# A nanobody interface with holo-[acyl-carrier-protein] synthase

A surface that mixes charged and nonpolar side chains poses a chemical dilemma: covering the nonpolar groups is favorable, but stripping water from the neighboring charges is costly unless the binder supplies new partners for them. The site considered here, on holo-[acyl-carrier-protein] synthase from Actinomycetota, is such a surface, formed from helices and their connecting loops. All structures and effects on binding described below are computed predictions, and none has been measured.

Target sequence: MIPVAVGTDVVEVDRIRRALDRTPTLEARVFTSDEIAYCRAAREPWQRFAARWAAKEAVIKCLGGGLPGLDPHGIEVAHLADGAPTVRLSGDVRRRAEERGIERWLVSLSHERTVATATAIALAAM

Starting nanobody (VHH) sequence: QVQLQESGGGVVGPGGSLRLACAFSGRTSSLADIAWFRQTPGEERDFVAAILLRDGRTSYGDFVEGRFTITRDNAKNTVNLQMNFLKPEDTADYYCAAALISNSLGEYDYWGQGTQVTVSS

A model of the two together, with the target as the first chain:
Amino acid sequence: MIPVAVGTDVVEVDRIRRALDRTPTLEARVFTSDEIAYCRAAREPWQRFAARWAAKEAVIKCLGGGLPGLDPHGIEVAHLADGAPTVRLSGDVRRRAEERGIERWLVSLSHERTVATATAIALAAM
Amino acid sequence: QVQLQESGGGVVGPGGSLRLACAFSGRTSSLADIAWFRQTPGEERDFVAAILLRDGRTSYGDFVEGRFTITRDNAKNTVNLQMNFLKPEDTADYYCAAALISNSLGEYDYWGQGTQVTVSS
Repeated sequence: MIPVAVGTDVVEVDRIRRALDRTPTLEARVFTSDEIAYCRAAREPWQRFAARWAAKEAVIKCLGGGLPGLDPHGIEVAHLADGAPTVRLSGDVRRRAEERGIERWLVSLSHERTVATATAIALAAM
Repeated sequence: QVQLQESGGGVVGPGGSLRLACAFSGRTSSLADIAWFRQTPGEERDFVAAILLRDGRTSYGDFVEGRFTITRDNAKNTVNLQMNFLKPEDTADYYCAAALISNSLGEYDYWGQGTQVTVSS
């Protein structure tokens, strides 16, 4: 497996909070039910939402940048058995990754009170 | 580029009903949801209702209190707002709006020209 793309994103937590407050459909538009449940289980859910948004953006950057039609809902942040974050792709996003020969993803998420960041690495077979 | 056109506005007495329609056309595969907003002169737009095009999930503004129902037509490319038990305070211009699937955080990207609803006592 070799890395073929890297993406990163940084977002302000309060920007995510305000967007979700102002646009009632945005939460369900962007985040899966499992992601929403995970985020809202935290005492401070906005940091978790912001980190997942950054991870989705990082994956999109690996797939060719801000292409119209890439659906962030199709990029689900999940956890492996050991608790490490991973992404599961679905729909058109999964199709796009397959077309590029991408077979595996590495992701890392981090957040503070005001900022969230994520990095994604796309891996392809030799 | 998406085009939105509202219809169905008009004048009705208190307790009456109206059905608004929003026809959307153009690059509609890029849309995530369709929403209705309303505005009275001198005030900010109020969120009325929205429907996600992916799965039909709906959301409503608090003032709706179960009186309005947003639906997507089976023929596609039309979203309807059934408004029942109308009150004088529902008098406003009603706007259809659409949001793109892409990574925009927040506002609706396309707006119709509006349709007037007047509830006269």

Residues are numbered sequentially along each chain, without an antibody numbering scheme. In the starting model, binder D33 in CDR1 forms a salt bridge with target R29 and a hydrogen bond with T25, while binder F47 in the framework rests on target P24. CDR2 lies against target T25, A28, R29 and H73, and CDR3 reaches A19, T23, W53 and D71. Each variant is compared with its parent, the best design up to that point.

## Contacts around target residues 23 to 29

The first variant combines A99G and Y108F in CDR3. In the parent, binder A99 only grazes target R29, and binder Y108 lies against target T23. The doubly mutated binder is predicted to grip the target less tightly. Both new residues keep the old contacts, but binder R54 loses its hydrogen bond to the backbone of target R29. Removing a methyl and a hydroxyl group may shift the binder subtly, though their effects cannot be separated here. The parent is kept.

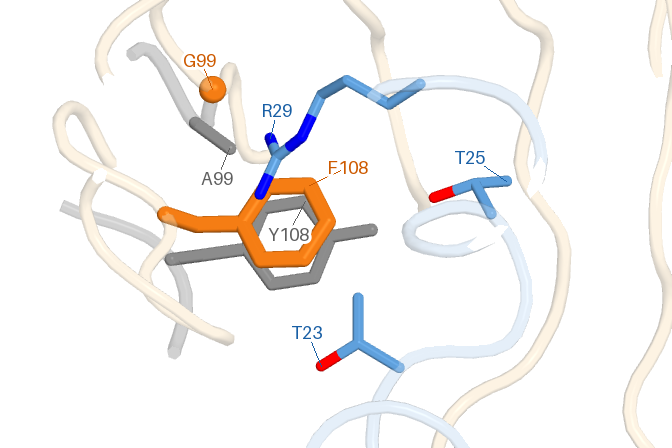
Y108F and A99G near target T23, T25 and R29, with old side chains in gray, new ones in orange and target residues in blue. The close-ups each come from a single predicted structure, whose polar contacts are dashed; only those that persist from model to model count as bonds in the text.

In CDR2, L52I is paired with S59A. Binder L52 sits against target T25, A28 and R29, whereas binder S59 merely brushes target P24 and T25. In the modelled complex, the pair is an affinity-enhancing change. I52 retains the leucine's partners, and A59 settles against target P24, whose nonpolar ring plausibly suits a methyl group better than a hydroxyl. Elsewhere, binder R54 gains a salt bridge with target D71, and the backbone of binder L105 gains a hydrogen bond to target R22. Neither mutation can be credited alone, and both pass into the new parent.

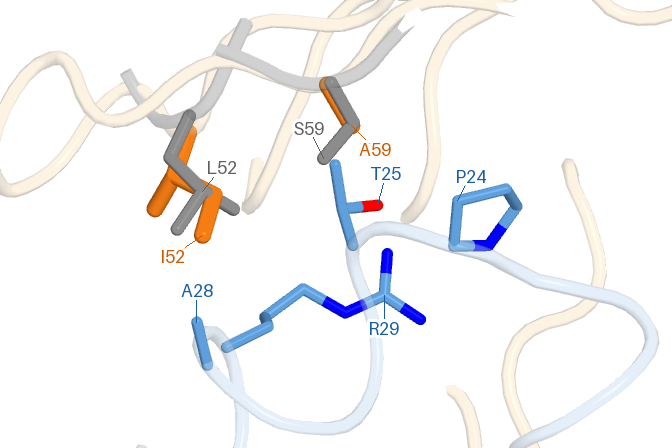
L52I and S59A beside target P24, T25, A28 and R29.

## CDR3 against the target helices

L105F and G106P alter adjacent CDR3 residues. Besides its backbone bond to target R22, binder L105 contacts target R15, A19 and W53, and the backbone of binder G106 hydrogen-bonds to target T23. Predicted binding after these mutations is greatly reduced. The variant cannot be placed reliably on the target, so its contacts are unknown. Phenylalanine adds bulk, while proline restricts the backbone and removes its amide hydrogen, and either could disturb the loop.

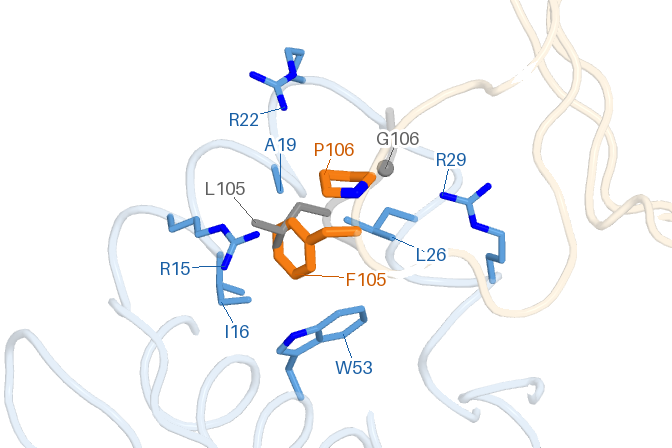
L105F and G106P with target R15, I16, A19, R22, L26, R29 and W53.

G106T, made alone in the same parent, replaces the glycine that bonds to target T23. One would expect this variant to bind much more weakly than its parent. The backbone of T106 bonds to target R29 instead, and binder L105 loses its bond to target R22. The branched threonine seems to reposition the loop without gaining enough in return in this sequence context.

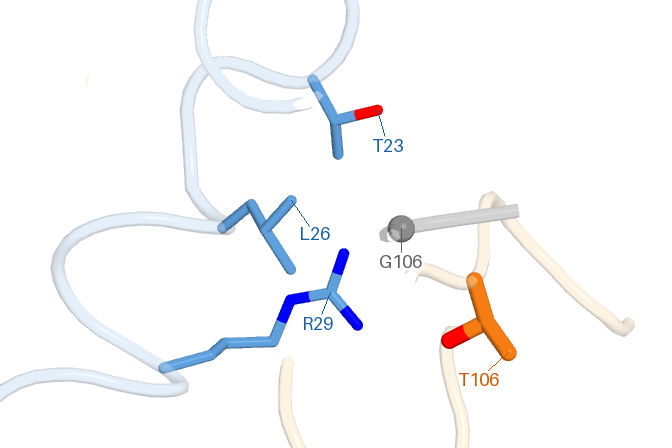
G106T near target T23, L26 and R29.

Another variant joins L105I, at the binder leucine touching target R15, A19 and W53, with Y108G, at the binder tyrosine lying against target T23. Introducing them sharply decreases the computed affinity, and no dependable binding arrangement emerges. Isoleucine branches closer to the backbone than leucine, and glycine removes an entire aromatic side chain, so either might undermine the packing. The parent remains the L52I/S59A design.

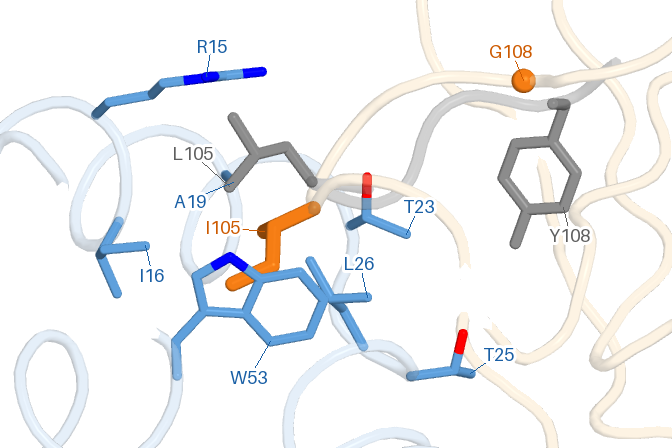
L105I and Y108G with target R15, I16, A19, T23, T25, L26 and W53.

## The CDR2 face and its neighbors

R54H changes a well-connected CDR2 residue. Binder R54 hydrogen-bonds to the backbone of target A28 and R29, pairs with D71, and both bonds to and lies against H73. The mutation pushes predicted binding steeply downward, leaving the binder's position uncertain. Histidine is shorter than arginine and mostly uncharged at neutral pH, so it probably cannot span these partners or complement the aspartate.

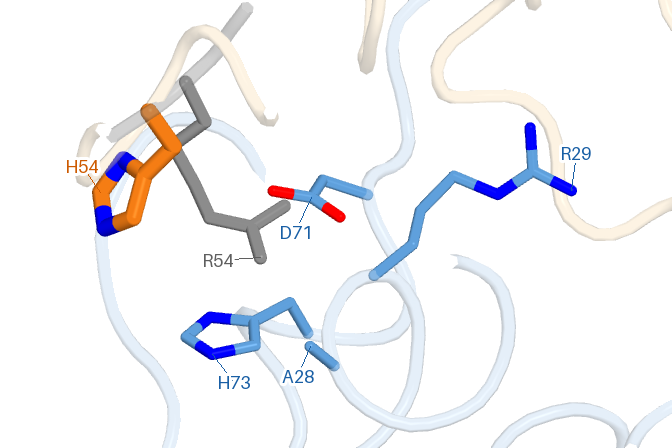
R54H with target A28, R29, D71 and H73.

A50N enlarges a CDR2 alanine that makes only glancing contact with target T25. The A50N form is predicted to grip the target far less tightly, and it yields no trustworthy model of the complex. A light contact need not imply spare room: the larger, polar amide may crowd the interface or the binder's own loops.

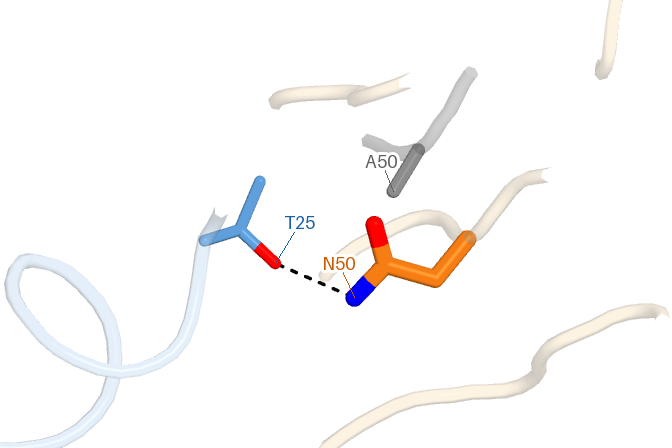
A50N beside target T25.

I52L restores the original CDR2 leucine and is accompanied by L105M and G106R in CDR3. In the parent, binder I52 covers target T25, A28 and R29, binder L105 touches target R15, A19 and W53, and binder G106 bonds to target T23. Together, the mutations are predicted to be a strongly affinity-reducing change. No reliable complex is obtained. An added arginine might be repelled by this arginine-rich surface, but the cause cannot be assigned among the three mutations, and none is kept.

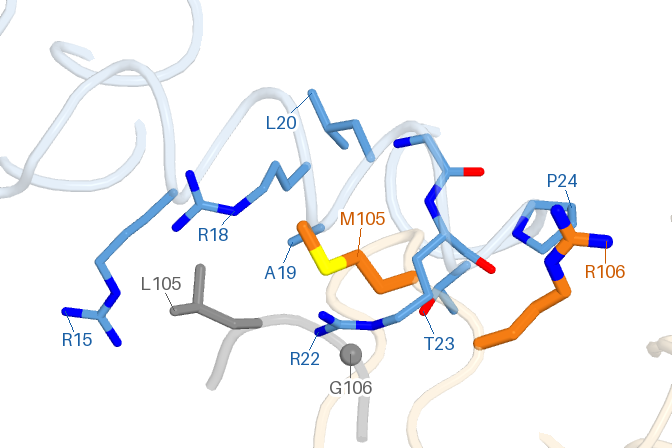
L105M and G106R, with the variant laid onto the earlier design's pose, near target R15, R18, A19, L20, D21, R22, T23 and P24.

## Along the CDR3 loop

L105P acts alone on the binder leucine that contacts target R15, A19 and W53 and bonds through its backbone to R22. Modelled binding after this mutation is reduced. P105 retains only the contact with target W53, probably because its compact ring lacks leucine's reach and constrains the backbone. Leucine stays in the parent.

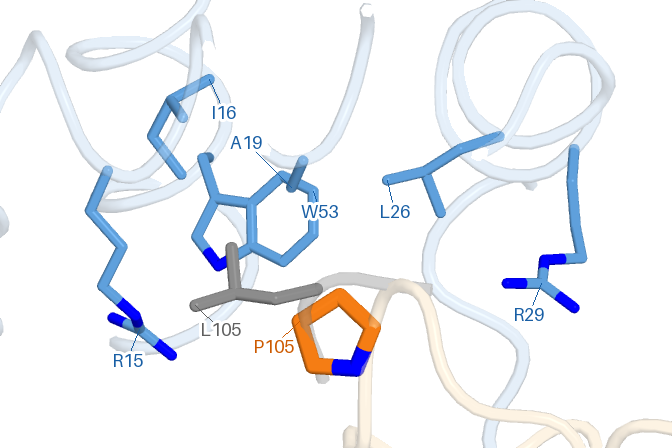
L105P with target R15, I16, A19, L26, R29 and W53.

A99G now appears by itself, removing the binder methyl group at a position that skims target R29. This variant would be expected to bind far more weakly than the parent. G99 still skims the arginine, but binder L105 loses its contact with target A19 and its bond to R22. Both variants containing A99G thus lose interactions at a distance, suggesting that the alanine helps to hold the binding loops in shape.

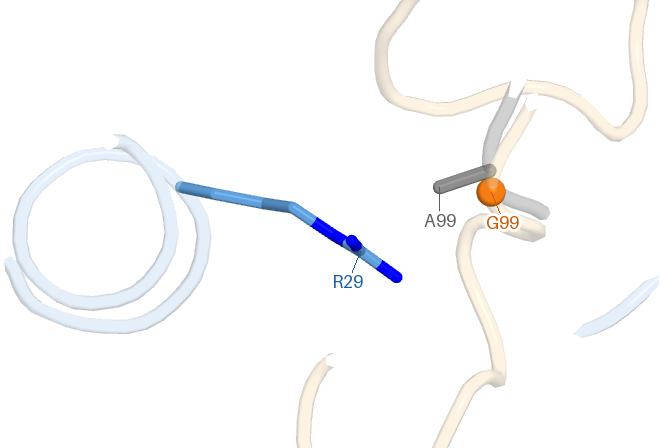
A99G near target R29.

D109Q neutralizes a CDR3 aspartate that has no persistent contact with the target. Introducing it increases the predicted affinity. Q109 makes no lasting contact either, although binder R57 gains a hydrogen bond to the backbone of target A28. The local contacts do not explain the gain, which may be indirect. D109Q joins L52I and S59A in the parent.

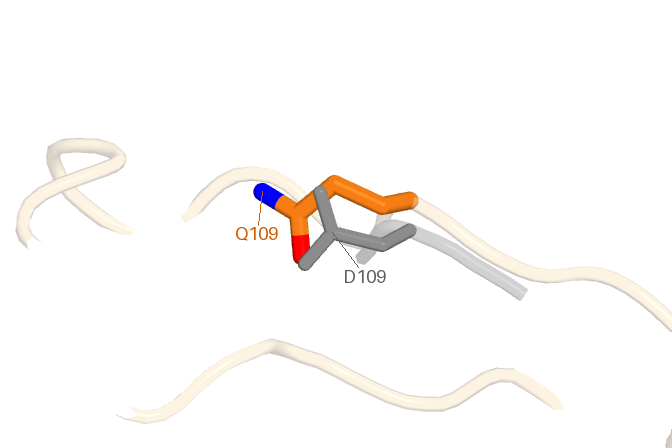
D109Q, with no target residue close enough to be drawn.

A32V in CDR1 is then combined with L105F. In the current parent, binder A32 rests against target R29, and binder L105 contacts target A19 and W53. The pair drives computed binding sharply downward. V32 still meets target R29, while F105 keeps W53 but loses A19. The aromatic ring may fit poorly where leucine sat, although the extra bulk of valine could also contribute. Both mutations are discarded.

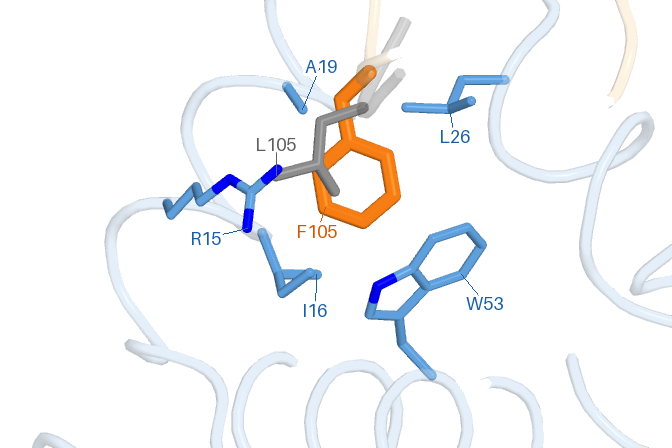
L105F with target R15, I16, A19, L26 and W53.

G106T returns in the parent carrying D109Q, where binder G106 still bonds through its backbone to target T23. The G106T form is predicted to grip the target much less tightly. T106 loses that bond and only brushes target R29. Binder A50, N103 and L105 gain contacts with target T25, I60 and I16, respectively, but these evidently do not compensate. Threonine again appears to rearrange the loop unproductively when introduced alone.

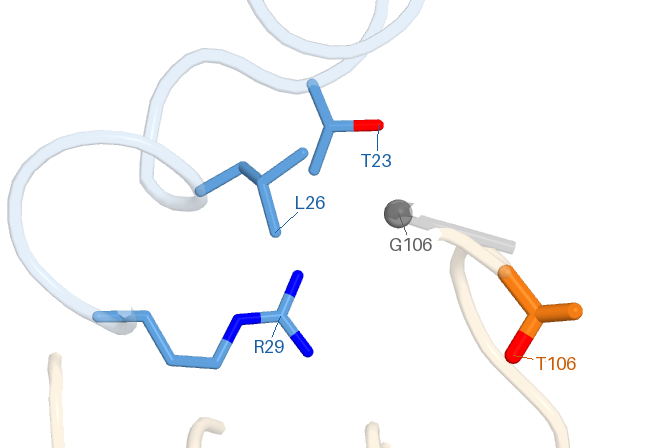
G106T beside target T23, L26 and R29.

L100G, N103G and L105V shorten three CDR3 side chains. Binder L100 lightly touches target R29, binder N103 has no stable partner on the target, and binder L105 meets target A19 and W53. The combination is modelled as a strongly affinity-reducing change, with no well-defined placement of the binder. Lost nonpolar surface and the flexibility of the added glycines are both plausible causes. The parent is unchanged.

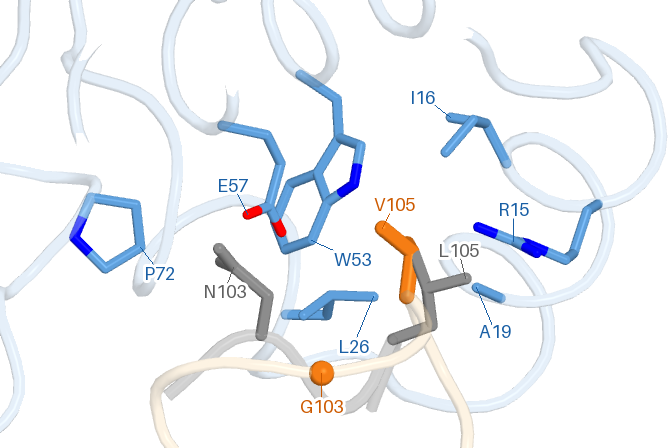
L105V and N103G with target R15, I16, A19, L26, W53, E57 and P72.

R57H in CDR2 is combined with N103L and G106T in CDR3. In the parent, binder R57 bonds to the backbone of target A28, binder N103 remains unengaged, and binder G106 bonds to target T23. Predicted binding after these mutations is greatly improved. H57 rests on target A28 without the hydrogen bond, and L103 nestles among target V30, W53, K56, E57 and P72. T106 lies against target L26 and W53 and bonds through its backbone to R29. Binder E107 gains a salt bridge with target R22, while binder L105 leaves target W53.

A reasonable inference is that leucine at binder position 103 fills a largely nonpolar pocket, lined partly by the methylene groups of target K56 and E57, and stabilizes a loop arrangement that accommodates threonine. This would explain why G106T alone is unfavorable, but neither N103L nor R57H is tested separately. All three mutations are retained.

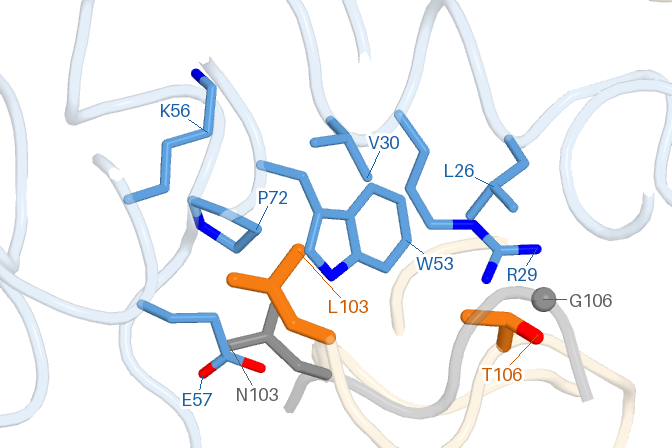
N103L and G106T with target L26, R29, V30, W53, K56, E57 and P72.

## The assembled interface

The best design overall carries L52I, R57H, S59A, N103L, G106T and D109Q. Its interface is modelled with confidence, and it is predicted to bind far better than the starting nanobody.

Final sequence: QVQLQESGGGVVGPGGSLRLACAFSGRTSSLADIAWFRQTPGEERDFVAAIILRDGHTAYGDFVEGRFTITRDNAKNTVNLQMNFLKPEDTADYYCAAALISLSLTEYQYWGQGTQVTVSS

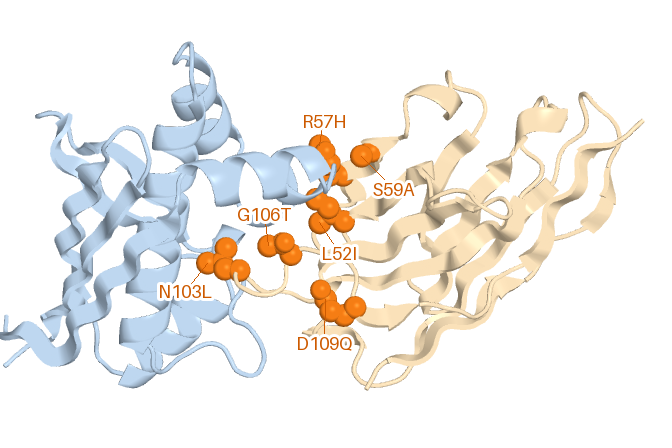
The whole final complex, with the target in pale blue, the binder in pale orange and side chains that differ from the start as orange spheres.

## What the target asks of a binder

The predictions favor nonpolar packing around target W53, bordered by complementary charges. The pocket is served by leucine at binder position 103 together with threonine at 106, a pairing seen only alongside histidine at 57. Binder position 54 calls for a long, positive hydrogen-bond donor, arginine, to reach target D71, H73 and the backbone of A28 and R29. Acidic binder residues at 33 and 107 answer target R29 and R22. Aliphatic side chains at binder positions 32, 52 and 101, with phenylalanine at 47 and tyrosine at 108, complete the surface, although not all are tested individually.

Away from the main contacts, the predictions favor alanine at binder positions 50 and 99 and glutamine over aspartate at 109. They argue against shortening binder R54, adding glycines to CDR3, or introducing G106T without accompanying changes. Leucine remains the safest choice at binder position 105, since every variant replacing it is predicted to bind more weakly, though only proline is tried alone.